# Mutations in a nanobody designed against a Parabacteroides nucleotidyltransferase family protein

The target was a nucleotidyltransferase family protein from Parabacteroides.

Target sequence: MYIQQAIRKDVNRFTTICREHGIKTLYAFGSSVTDQFNPETSDIDLLVEMEDMEPMERGEKLLSLWDKLEAFFHRKVDLLTQKATTNPFLLQSINVTKLLLYDNQRKKVLI

Starting nanobody, numbered sequentially along the chain: DVQLQASGGGSVQAGGSLRLSCVASQNILNFFRMGWYRQVPGSQRERVALIRRRLSVYAGSVEGRFTISRDNAKNSIYLQMNNLKPEDSAVYYCRAESKRDYWGQGTQVTVSS

All structures and binding effects were computed rather than measured, and may be mistaken.

## Trial 1. R53E and L55S

Together, R53E and L55S were predicted to make the binder hold the target more tightly than the starting design did. In CDR2, L55 had rested against target W66 and L79. Serine kept both contacts and added hydrogen bonds to target D78 and the L79 backbone. Binder E53, however, placed a negative charge near target D43 and D78. The new bonds may have outweighed this repulsion, although neither mutation was tested alone. The variant became the running best.

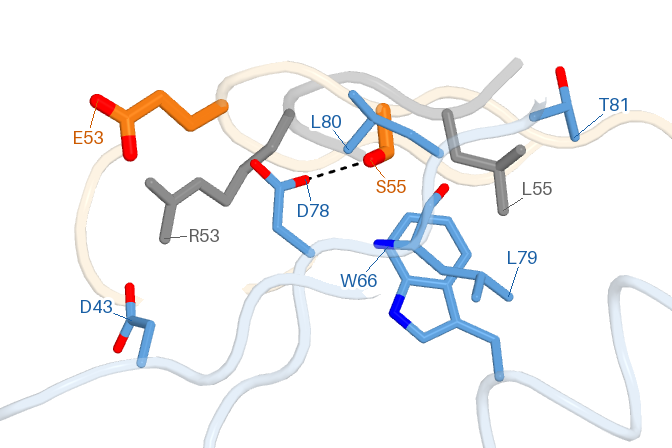
R53E and L55S near target D43, W66, D78 and L79, with old side chains in gray, new ones in orange and target residues in blue. The close-ups each come from a single predicted structure, whose polar contacts are dashed; some don't hold up in repeat predictions, and the text doesn't count them.

## Trial 2. L50F and S55A

The L50F/S55A variant's predicted engagement with the target fell sharply below that of the running best. No reliable binding arrangement emerged. In CDR2, alanine removed the hydrogen-bonding hydroxyl of S55, while phenylalanine may have crowded the spot where L50 met target L63 and W66. Neither mutation was kept.

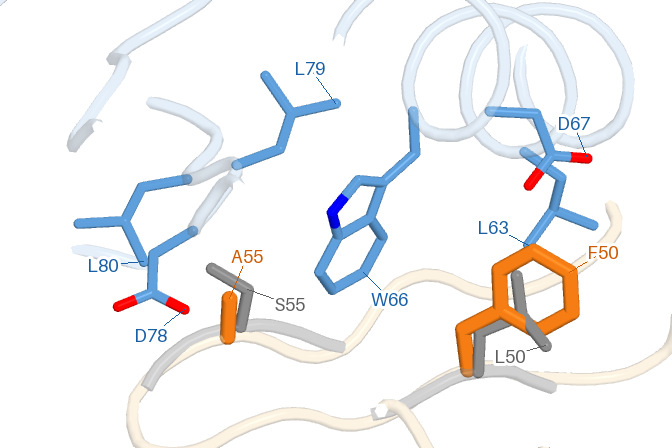
L50F and S55A with target L63, W66, D78 and L79.

## Trial 3. R54G and S55Y

For R54G with S55Y, the computed result was a large setback. The binder could not be placed with confidence, and the pair was dropped. Glycine could not replace the salt bridges from CDR2 residue R54 to target D45 and D78, and tyrosine was possibly too large for the serine's site.

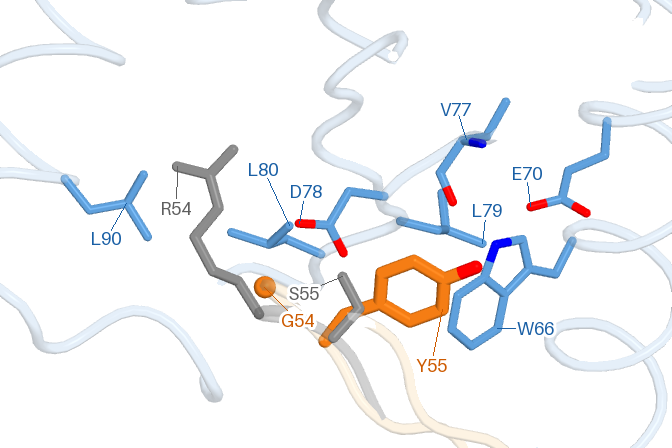
R54G and S55Y laid onto the earlier design's pose, with target W66, D78, L79 and L90.

## Trial 4. R52W and R54V

Compared with the running best, the binder carrying R52W and R54V showed a large loss of predicted affinity. In CDR2, R52 had lain against target W66 and K76, paired with E70 and hydrogen-bonded to the V77 backbone. Making both arginines hydrophobic presumably sacrificed their salt bridges, though the modelled complex was too uncertain to show this. Both mutations were discarded.

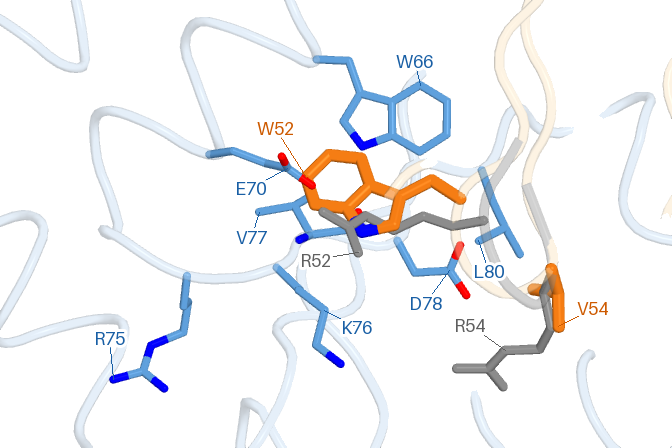
R52W and R54V laid onto the earlier design's pose, with target W66, E70, K76 and D78.

## Trial 5. R52F

R52F appeared to impair modelled binding and was not retained. Phenylalanine offered a ring for packing, but neither the charge that binder R52 presented to target E70 nor a donor for the V77 backbone. Without a dependable structure, this explanation remained an inference.

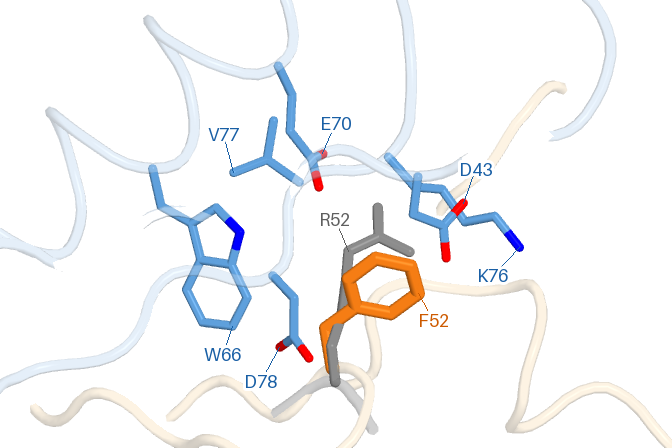
R52F laid onto the earlier design's pose, with target W66, E70, K76 and V77.

## Trial 6. R33K

Against the running best, R33K was predicted to be about equivalent. In CDR1, lysine preserved the arginine's contact with target W66 and its salt bridge to D67, and added a bridge to E70. Elsewhere, binder E63 lost its bridge to target R58. Either positive side chain seemed to suit the site, and R33 stayed.

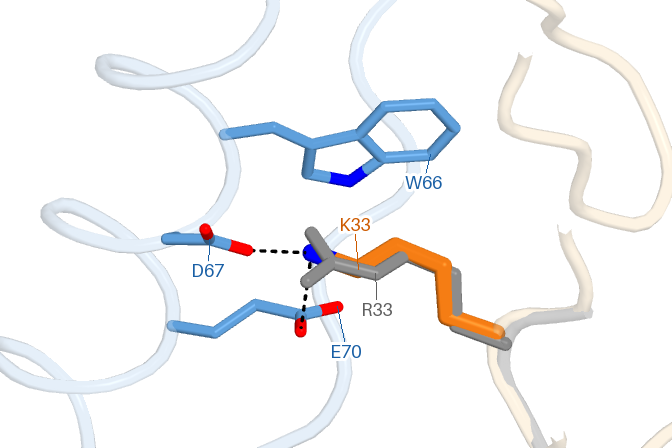
R33K with target W66, D67 and E70.

## Trial 7. R52Y

R52Y was predicted to make the binder hold the target far less tightly. Its position on the target became uncertain, and the mutation was set aside. Tyrosine removed the charge that paired with target E70, and evidently did not compensate within this CDR2 sequence.

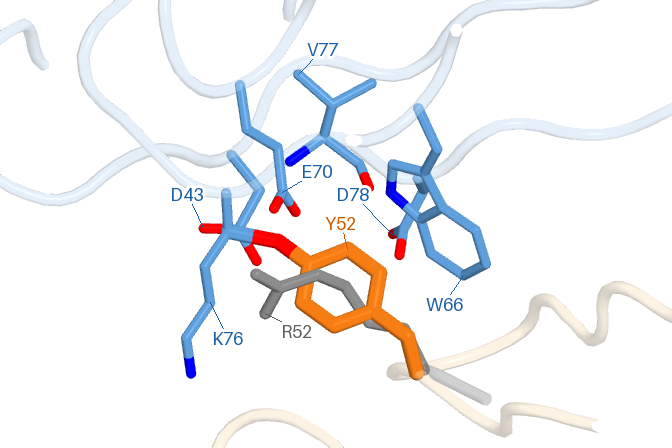
R52Y with target D43, W66, E70 and D78.

## Trial 8. R54P

The R54P variant's computed engagement with the target faded markedly. No convincing complex formed, and R54 was retained. This arginine had bridged to target D45 and D78 and touched L90. Proline both removes the charge and restricts the backbone, so either lost pairing or a distorted CDR2 could have been responsible.

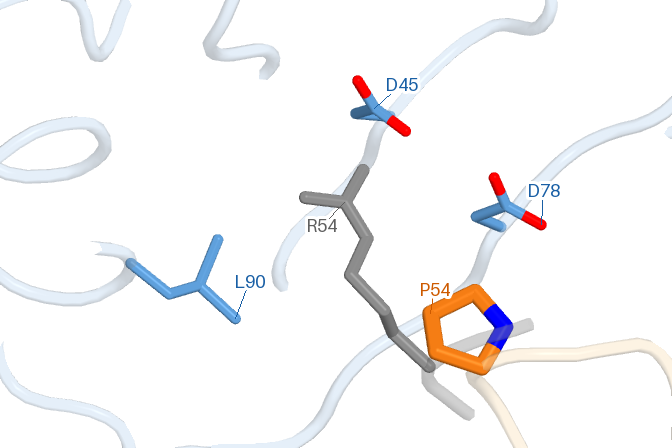
R54P with target D45, D78 and L90.

## Trial 9. R54S and S55Y

The prediction for R54S with S55Y was a major setback. The variant had no well-defined binding mode and was dropped. Serine at binder position 54, although polar, could not form salt bridges with the target aspartates. Because the bulky Y55 again accompanied the loss of R54, their effects could not be separated.

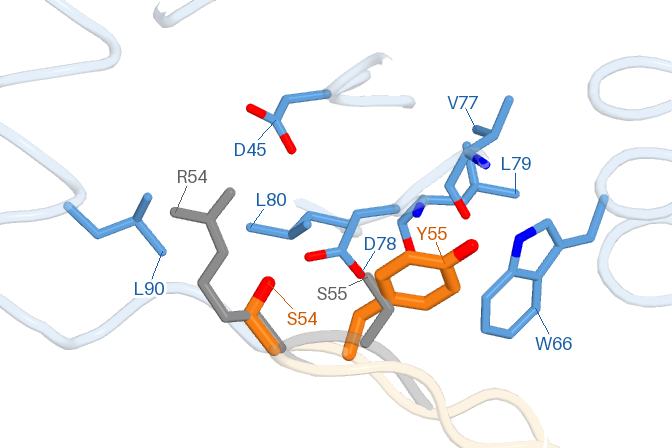
R54S and S55Y laid onto the earlier design's pose, with target D45, W66, D78 and L79.

## Trial 10. R33Y and Y58N

Relative to the running best, the binder carrying R33Y and Y58N showed a steep drop in predicted affinity. Tyrosine removed the charge that binder R33 offered to target D67, whereas Y58 in CDR2 had only grazed target G59 and L63. The lost salt bridge was thus a plausible cause, but no trustworthy structure supported it. Neither mutation was adopted.

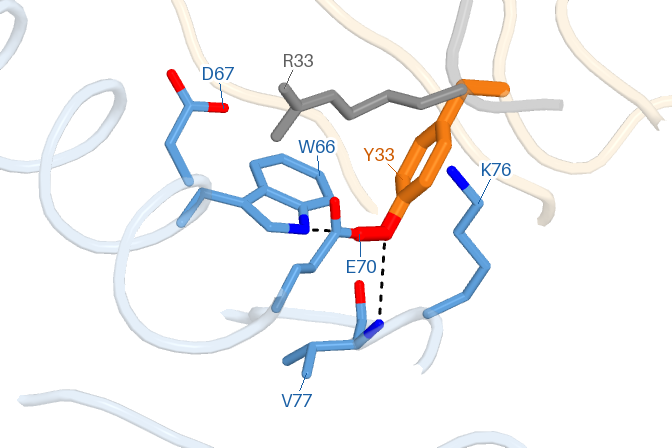
R33Y with target W66, D67 and E70.

## Trial 11. F31E

F31E appeared to improve modelled binding and joined the running best. This CDR1 position made only marginal contact with target K76 before and after, so direct contacts explained little. Glutamate may have offered longer-range attraction to that lysine. A close approach between the positive charges of binder R52 and target K76 also disappeared.

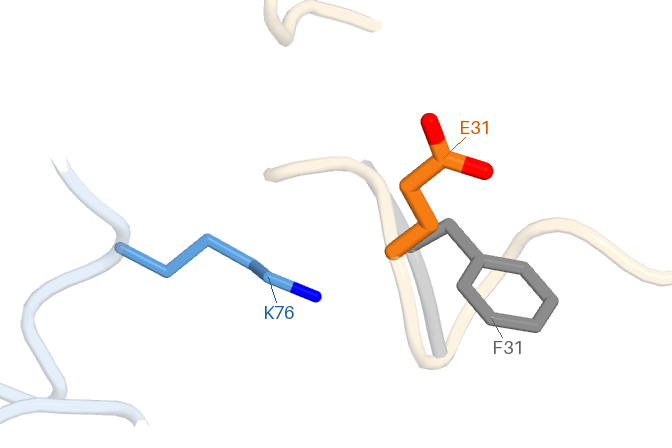
F31E with target K76.

## Trial 12. S55F and S56Q

Set against the running best, S55F with S56Q was predicted to be far worse. The binder could not be reliably positioned, and both mutations were rejected. Binder S56 had no consistent target contact, whereas S55 hydrogen-bonded to target D78 and the L79 backbone. Replacing that small hydroxyl-bearing residue with a nonpolar ring was the likelier cause.

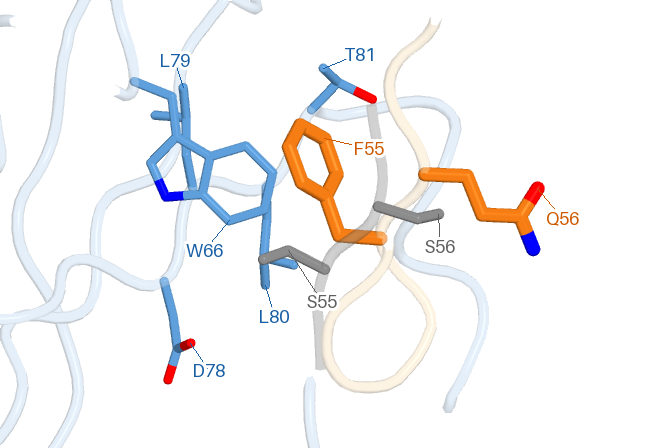
S55F and S56Q with target W66, D78, L79 and L80.

## Trial 13. L50M

L50M was predicted to tighten the binder's hold on the target and was carried forward. Methionine lay against target L63 and W66, as leucine had, while binder framework residue R47 lost a hydrogen bond to the target L63 backbone. These contacts did not explain the gain, though the more flexible side chain may have fitted the hydrophobic surface better.

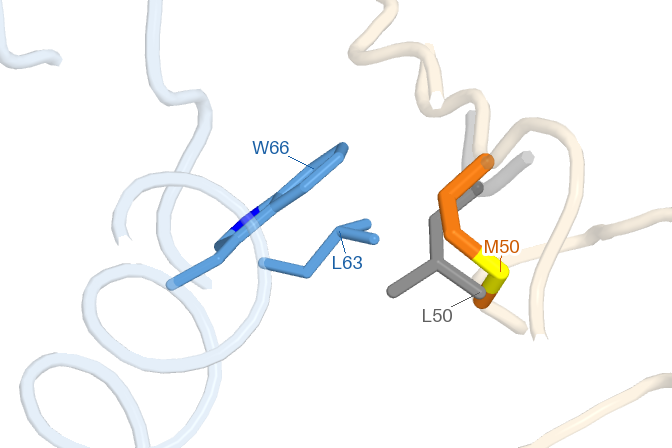
L50M with target L63 and W66.

## Trial 14. R52Y

With E31 and M50 now in the binder, the R52Y variant's predicted engagement again weakened greatly. No credible complex was obtained, and the running best stood. The intervening mutations apparently did not offset losing the arginine's bonds to target E70 and the V77 backbone.

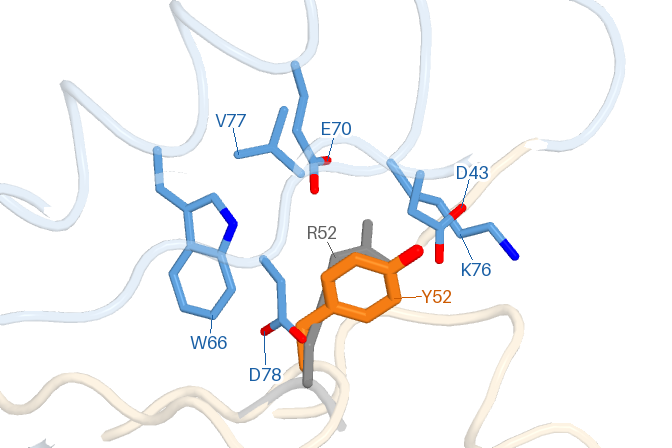
R52Y laid onto the earlier design's pose, with target D43, W66, E70 and V77.

## Trial 15. E31A

For E31A, the computed result was a setback, so glutamate remained. Both side chains only brushed target K76. Since alanine also lacked the original phenylalanine's bulk, the result suggested that glutamate contributed something of its own, probably its negative charge.

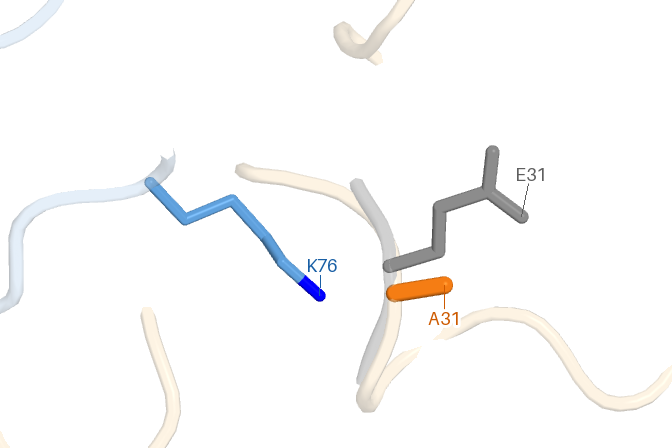
E31A with target K76.

## Trial 16. N30T and Y58F

Compared with the running best, the binder carrying N30T and Y58F lost predicted affinity. In CDR1, the backbone hydrogen bond to target K76 shifted from position 30 to E31, and the charge of binder R52 again approached that lysine. This may have outweighed relief of a repulsion between binder E97 and target D67. Binder position 58 scarcely met target G59 in either form. The pair was not kept.

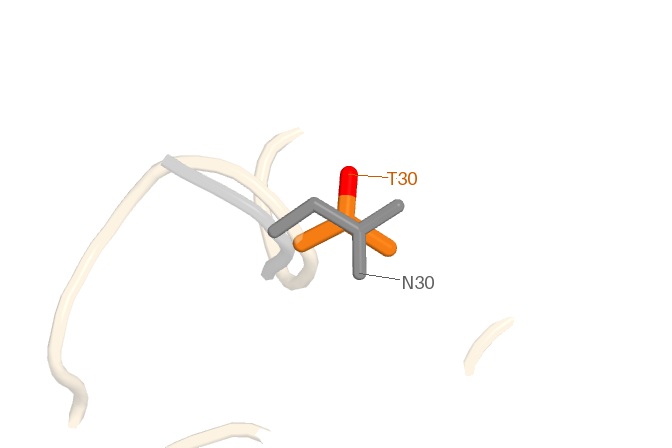
N30T, with no target residue near enough to be drawn.

## Trial 17. R52Y and E53R

R52Y combined with E53R appeared to improve modelled binding, and the variant became the running best. Binder E53 had sat near the like charge of target D78, whereas the restored arginine formed salt bridges with D43, D45 and D78. Binder Y52 gave up the bridge to target E70, but hydrogen-bonded to D43 and packed against W66, K76, V77 and D78. Binder S55 gained a hydrogen bond to the target L80 backbone, while binder N30 lost its bond to target K76.

R52Y alone had fared very poorly in the same background, so its effect depended on position 53. Arginine there plausibly anchored the loop to the acidic patch, letting the ring settle. E53R was not tested alone.

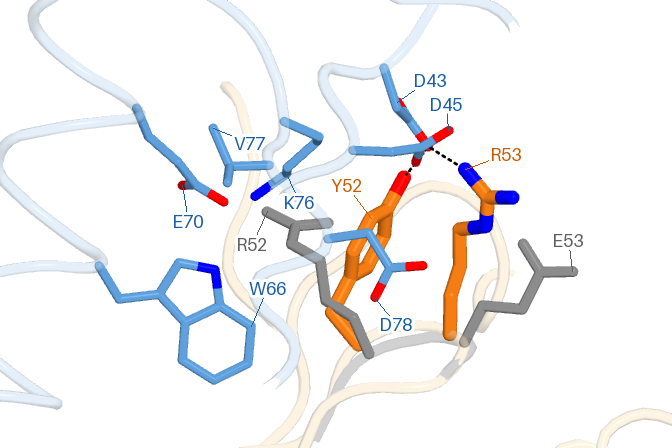
R52Y and E53R with target D43, D45, W66, K76 and D78.

## Trial 18. R33T and S55D

Against the running best, R33T with S55D was predicted to be much worse. The binding geometry was unresolved, and the pair was discarded. Threonine could not maintain the salt bridge to target D67, and aspartate would probably have faced the like charge of target D78. Either could have contributed.

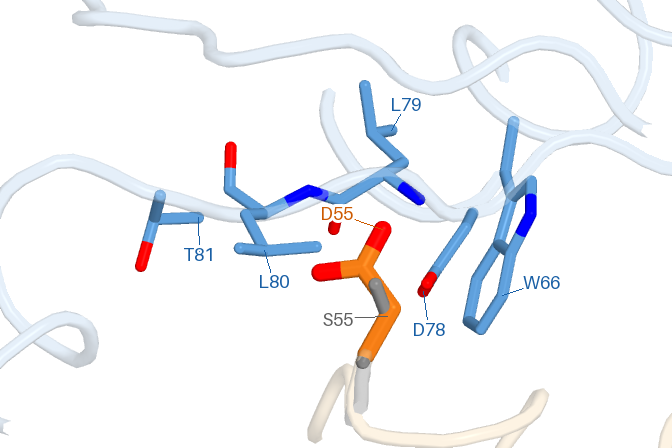
S55D laid onto the earlier design's pose, with target W66, D78, L79 and L80.

## Final design and target preferences

The best design came from trial 17 and was predicted to bind far better than the starting nanobody. It carried F31E, L50M, R52Y and L55S, with position 53 returned to arginine.

Final sequence: DVQLQASGGGSVQAGGSLRLSCVASQNILNEFRMGWYRQVPGSQRERVAMIYRRSSVYAGSVEGRFTISRDNAKNSIYLQMNNLKPEDSAVYYCRAESKRDYWGQGTQVTVSS

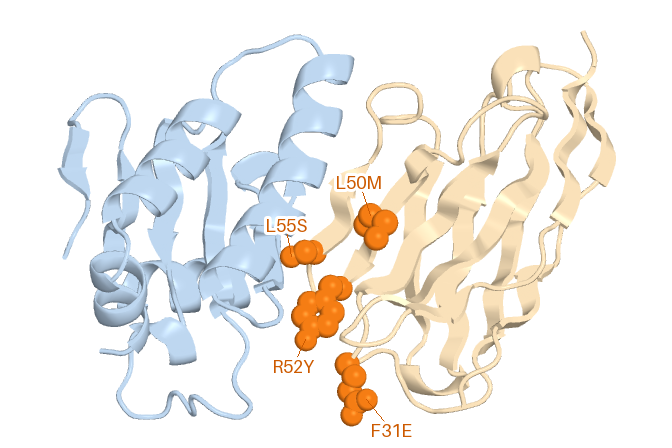
The final complex, with the target in pale blue, the binder in pale orange and side chains differing from the start as orange spheres.

The predictions favored an interface carried mainly by CDR2. Arginines at binder positions 53 and 54 complemented the target's acidic D43, D45 and D78, and a small hydroxyl-bearing residue at 55 bonded to target D78 and the adjoining strand backbone. Hydrophobic binder residues M50 and V57 covered target L63 and W66. Outside CDR2, the models favored arginine or lysine at 33, which joined binder R47 in pairing with target D67, and glutamate at 31 near target K76.

The predictions argued against replacing binder R54 or S55, or removing the charge at 33, although most of that evidence came from paired mutations. They also disfavored an aromatic residue at 52 beside E53, and favored tyrosine there only when arginine occupied position 53.